Designing a minibinder against a Planctomycetota thioredoxin family protein

A tyrosine, set in a helix just after a cysteine and a proline, marked this site on a thioredoxin family protein from Planctomycetota. Nearby ran the target's arginine-rich tail. The starting binder had 65 residues, with an aspartate-rich loop joining two helices. Structures and outcomes alike were computed, not measured, so every statement about binding is a prediction from a modeled interface.

Target sequence: MCGAQQSTSRSELPKIGDKAPGWTDLAGTDGKKHSLAALKDQDVIVVCFTCNTCPYAVDYEDRLVALHRKYTDSGQKVRLIAINANTVPGDRMEDMQKRAKDKEFKFSYLWDETQDVARKWGAIYTPEFFVLNKERKIIYRGAMDDSTRAKDVKVKHVELAVEAALAGKTPEVTKTGARGCAIRFKRRRR

Starting binder: SDEELSDRILDFLERILQDFGYYLYNNDDDDDDDDDDDDDALYEAYTEIYNKAARLRFEFRRRYA

Computed backbone of the complex, before any changes:
């Protein structure tokens, strides 16, 4: 039964080609509030649902830093946004701040403490990726690449989607299965 | 062999992950007549079972695969 917030059925979750739901005023590890609308001057947004306590997500952290270096530090209009929807010990803001410092995250790392963003996006796993084009339509959803081990990667799904979006196109592969931990959703209470 | 046992254990964990993942993912309607505290506790328990299996899969692959 729904609590104080309206639940979203699976049939209403965004699909490839749909405009992504937004977020407003999520707290970042930088001590600032972040909204998707503030990124309107960017051509491509990469959203990664992640957390501190999932070993699958941890395995991808260096690749997230490398993605930021390749596409954001290079001066391209691409932004990587990491979002944590867990609220368990180890996944709270102080923990997130320490991780971002220790791993030198240069991208935004935001806390979806109410879990509303993850629910509206239909995010299930960490790590799980969404790539948005200039119109903020979802053109790719799934794993970052085709292997949990960086040395075994043959297909870089997220990068291919970013390149397609920069060219005004849709990637050949628009959806893959993410592999990781389940987001620890708390059921809404009355 | 160690590889055969590892493959069998991983197959078992994948089956658990598939079954519990299917349940968690496909339990998206809210028309349950008895939507109360027991359902919340059950959903959280299934999430924890899934995550324990996923962590074991991760550790097992790293150690033995």

Each round made its replacements in the running best, initially the starting binder, and was compared with it.

Round 1. With p.Tyr25Ala, predicted affinity was higher. In the binder's first helix, Tyr25 had rested against target Arg10 and Ile124. Ala25 instead hydrogen-bonded to Arg10 through its backbone, and the binder shifted on the target. Removing the bulky ring may have let it settle more comfortably. This variant became the running best.

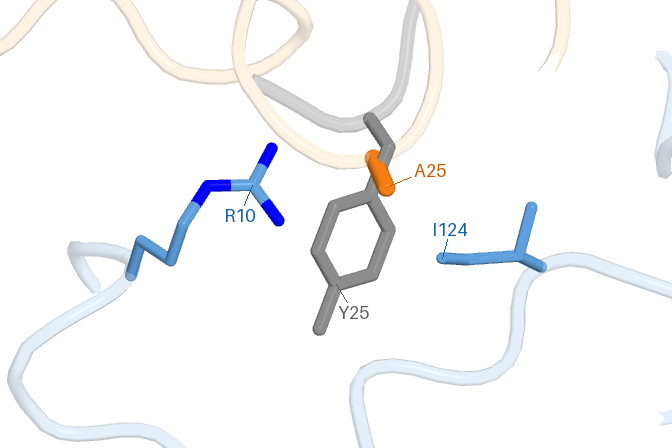
Replacement p.Tyr25Ala near target Arg10 and Ile124, with the old side chain gray, the new one orange and target residues blue. Throughout, dashed lines are the polar contacts of just the one model drawn; the discussion ignores those that don't recur across predictions.

Round 2. The loop replacement p.Asp29Pro outperformed the running best in silico and was carried forward. Asp29 had found no lasting partner, whereas Pro29 lay against target Phe185. The binder moved again: its Asp30 gained a salt bridge to target Arg119 and contact with Arg188, while its Glu44 lost a salt bridge to target Arg187. Proline plausibly helped by stiffening the loop and offering the phenylalanine a nonpolar surface.

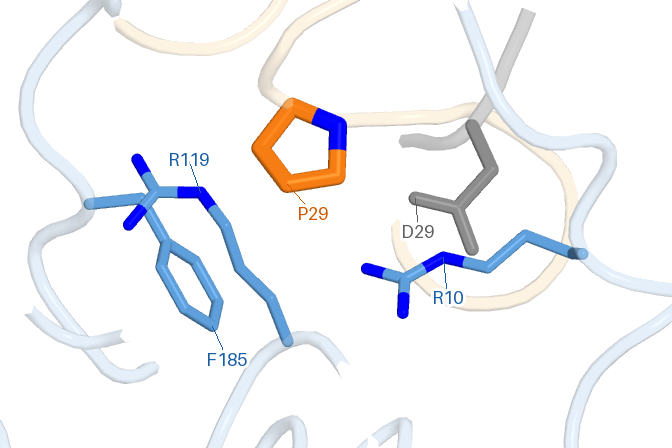
Replacement p.Asp29Pro with target Arg10, Arg119 and Phe185, the old binder laid onto the new pose.

Round 3. After p.Phe58Leu, predicted affinity was far lower, and the variant was dropped. In the second helix, Phe58 had fitted against target Pro55, Tyr56 and Asp59, with a backbone hydrogen bond to Tyr56. With leucine, the complex could not be modeled reliably. Leucine is hydrophobic but branched, which suggested that this patch favored a flat ring.

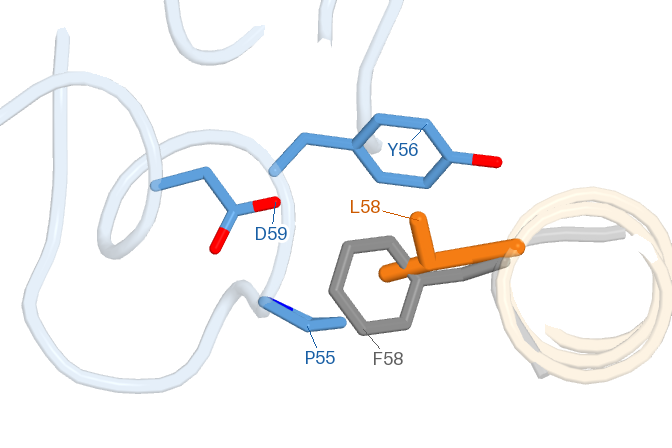
Replacement p.Phe58Leu with target Pro55, Tyr56 and Asp59, overlaid on the earlier pose.

Round 4. Together, p.Asp31Asn and p.Asn51Gln underperformed badly in silico and were discarded. Loop residue Asp31 had made no persistent contact, but Asn51, in the second helix, had nestled against target Ala182 and hydrogen-bonded to its backbone. The variant had no dependable placement. Glutamine's extra length may have spoiled that bond, although neither replacement was tested alone.

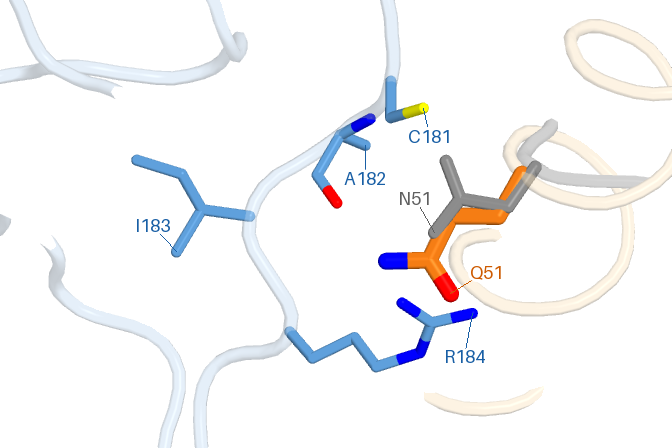
Replacement p.Asn51Gln with target Cys181, Ala182, Ile183 and Arg184, overlaid on the earlier pose.

Round 5. The pair p.Asp33Glu and p.Asp40Leu left predicted affinity about the same and was not kept. In the loop, Asp33 had grazed target Gln5, and Glu33 had no regular partner. In the second helix, Asp40 had formed a backbone hydrogen bond to target Arg187 and a salt bridge to Arg189, whereas Leu40 only brushed Arg187. Binder Arg55 also moved away from the like-charged target Arg184, so losses and gains may have cancelled.

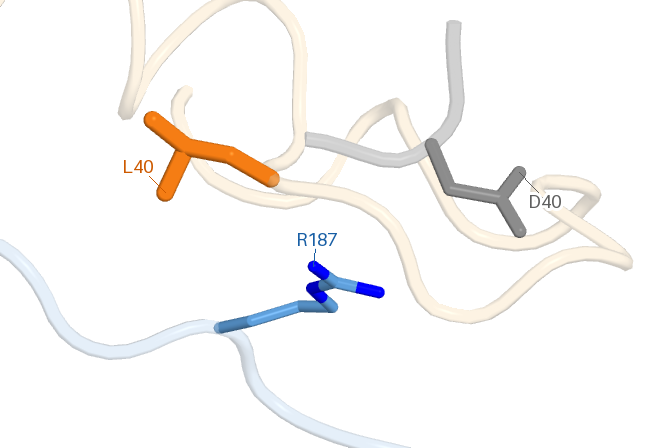
Replacement p.Asp40Leu with target Arg187, the old binder laid onto the new pose.

Round 6. Predicted affinity was much lower with p.Glu14Lys, so the running best stayed. Glu14 had reached from the first helix to form a salt bridge with target Arg179. With lysine, no trustworthy binding arrangement emerged. The charge reversal probably turned attraction into repulsion, in a spot where binder Arg57 and Arg61 already crowded that arginine.

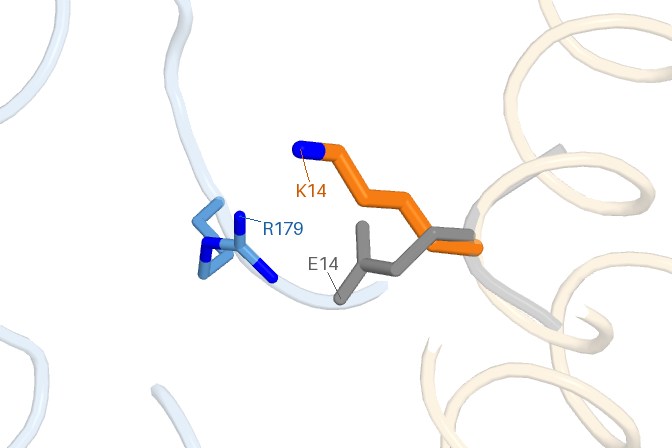
Replacement p.Glu14Lys with target Arg179, overlaid on the earlier pose.

Round 7. In silico, p.Asn26Gly performed on a par with the running best and was not adopted. Asn26, in the first helix, had only skimmed target Arg10, and glycine did likewise. The amide side chain apparently contributed little.

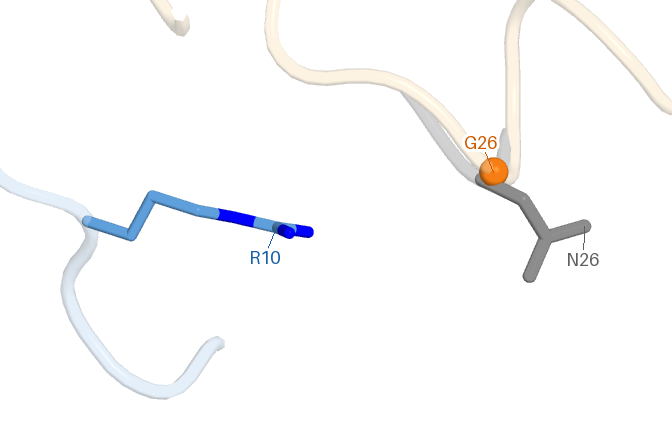
Replacement p.Asn26Gly beside target Arg10.

Round 8. Predicted affinity was essentially unchanged by p.Asp32Asn, which was left behind. Neither side chain at this loop position held a contact with the target. One negative charge among so many seemed dispensable, even near a basic tail.

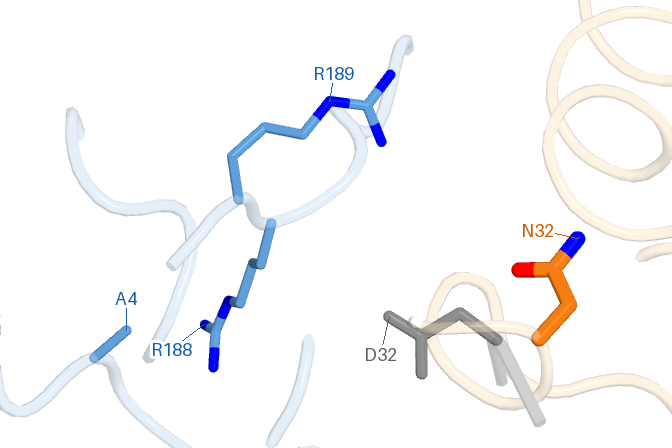
Replacement p.Asp32Asn with target Ala4, Arg188 and Arg189.

Round 9. The variant p.Arg57Lys roughly matched the running best in silico and did not displace it. From the second helix, Arg57 had hydrogen-bonded to target Tyr56 and leaned on Arg179 despite their like charges. Lysine gave up the bond and the packing but remained a positive charge near Arg179. Those lost contacts were apparently worth little.

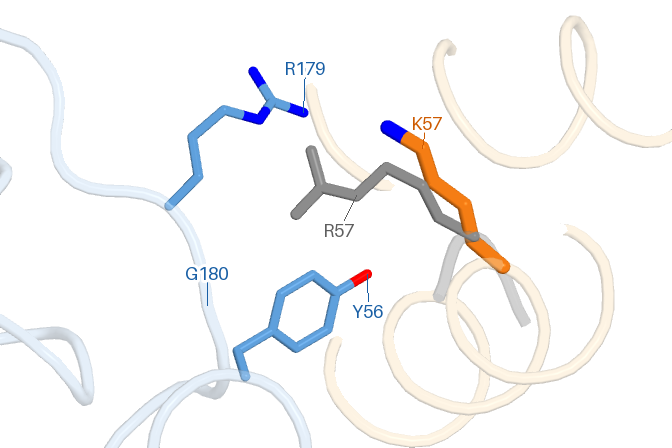
Replacement p.Arg57Lys with target Tyr56, Arg179 and Gly180.

Round 10. With p.Asn26Trp, the binder underperformed by a wide margin in silico, and the replacement was rejected. Asparagine's faint contact with target Arg10 gave way to a complex that could not be placed with confidence. Since glycine had been tolerated here, tryptophan's bulk was the likely problem. A position can contribute little and still have little room.

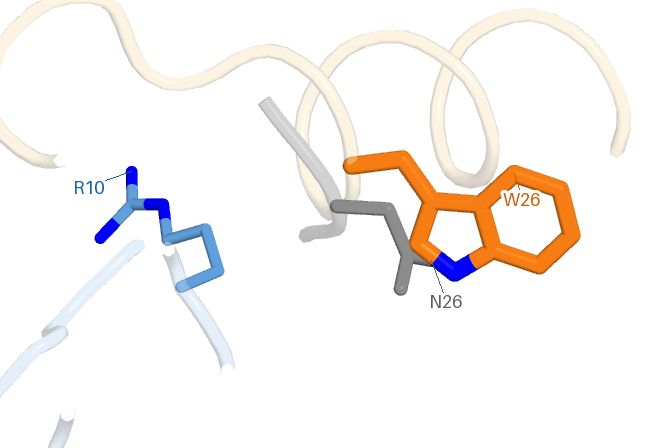
Replacement p.Asn26Trp with target Arg10, overlaid on the earlier pose.

Round 11. For p.Ala65Gln, predicted affinity held about level, and alanine was retained. At the binder's C-terminus, Ala65 had lacked a consistent partner, and glutamine just reached target Arg149. Binder Arg55 again drew away from target Arg184, but neither change seemed to matter much.

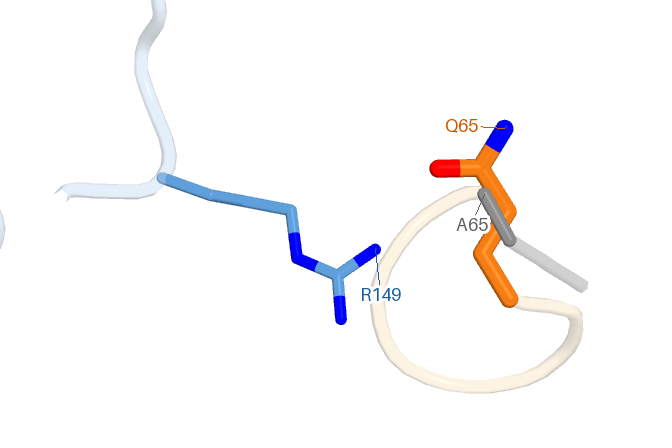
Replacement p.Ala65Gln beside target Arg149.

Round 12. Combining p.Phe58His and p.Arg61Glu gave higher predicted affinity and a new running best. His58 preserved phenylalanine's contacts with target Pro55, Tyr56 and Asp59, and added a hydrogen bond to Asp59. Unlike leucine, histidine kept a flat ring. One helical turn along, Arg61 had sat near the like-charged target Arg179; Glu61 formed a salt bridge with it and hydrogen-bonded to Tyr56. Binder Ala54 lost its backbone bond to Tyr56. Both replacements looked chemically suitable, but their contributions could not be separated.

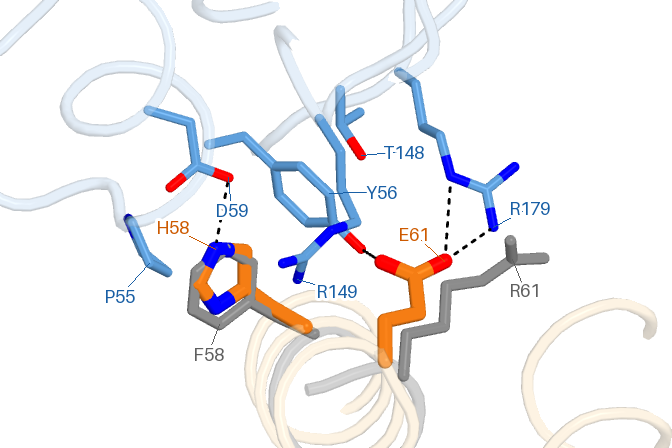
Replacements p.Phe58His and p.Arg61Glu with target Pro55, Tyr56, Asp59, Thr148, Arg149 and Arg179.

Round 13. Predicted affinity was lower with p.Leu24Val, and leucine stayed. In the first helix, Leu24 had lightly touched target Arg10, Ile124 and Ala182. Valine reached only Ile124 and Ala182, while binder Ala25 regained a backbone hydrogen bond to Arg10. These small changes did not clearly explain the result; valine's weaker preference for helices may have contributed.

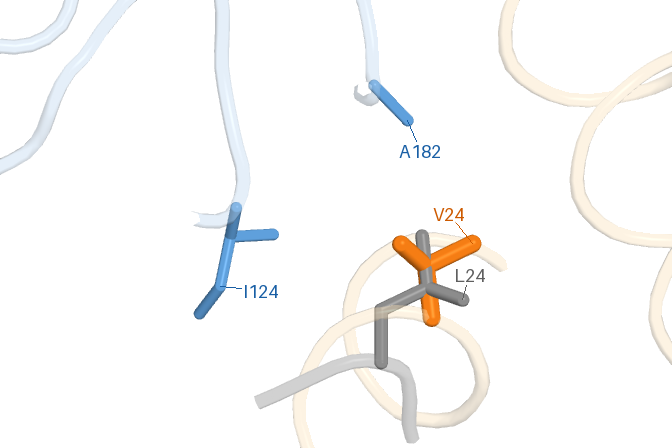
Replacement p.Leu24Val with target Ile124 and Ala182.

Round 14. Replacement p.Asp35Glu made no clear difference in silico and was set aside. Asp35 had made glancing contact with target Arg190 from the loop. Glutamate kept the charge but had no stable partner, while binder Glu44 gained a hydrogen bond to the backbone of target Arg187. Side-chain length seemed unimportant here.

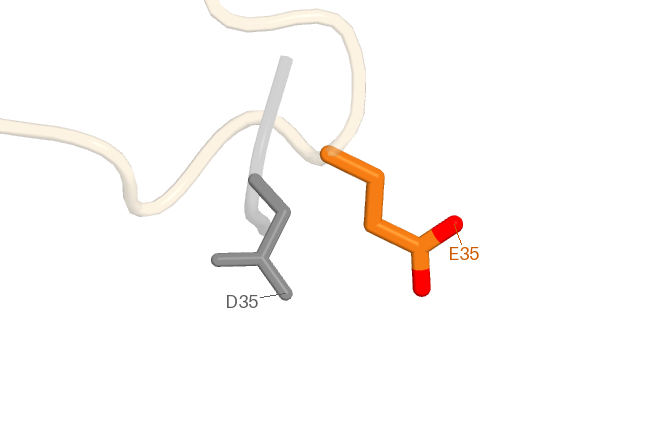
Replacement p.Asp35Glu, the old binder laid onto the new pose, with no target residue close enough to draw.

Round 15. With p.Asp37Asn, predicted affinity stayed much the same, and the running best stood. Asp37, early in the second helix, had formed salt bridges with target Arg187 and Arg189, which neutral asparagine lost. Exposed charge pairs on a probably mobile tail may be worth little individually.

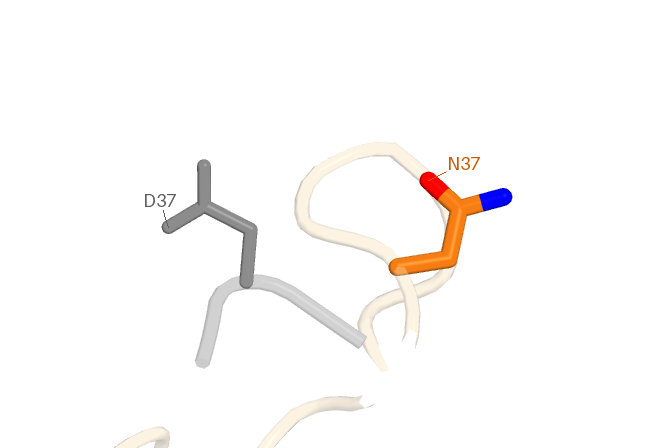
Replacement p.Asp37Asn, the old binder laid onto the new pose, with no target residue close enough to draw.

The best design overall came from round 12 and carried p.Tyr25Ala, p.Asp29Pro, p.Phe58His and p.Arg61Glu. It far outperformed the starting binder in silico, with a confidently modeled interface.

Final binder: SDEELSDRILDFLERILQDFGYYLANNDPDDDDDDDDDDDALYEAYTEIYNKAARLRHEFERRYA

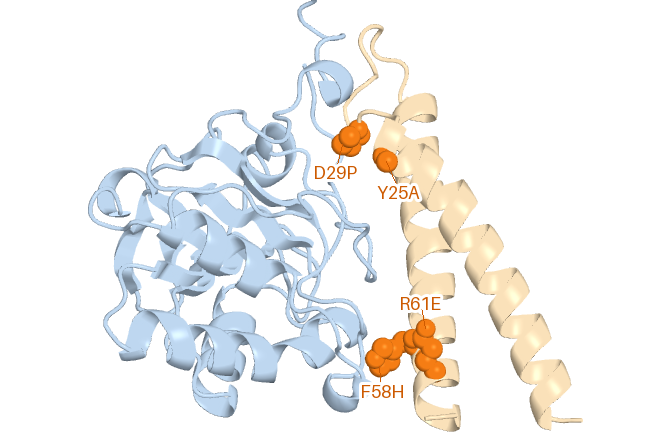
The final complex, with the target pale blue, the binder pale orange and side chains that differ from the start as orange spheres.

The predictions favored a binder whose second helix covered target Pro55, Tyr56 and Asp59, with a flat ring at position 58. Near target Arg179 they favored acidic side chains: Glu14, and Glu61 as tested together with His58. Binder Tyr50 and Asn51 lay against the target stretch around Ala182, although Tyr50 was never varied and Asn51 only in a pair.

Elsewhere on the binder, the models preferred leucine at 24, a small side chain at 25, and proline at 29 against target Phe185. Acidic residues in and just after the loop complemented the target's tail, but those tested mostly seemed interchangeable or dispensable. The choices to avoid, by these predictions, were lysine at 14, valine at 24, a bulky ring at 25 or 26, leucine at 58, and the pairing of Asn31 with Gln51.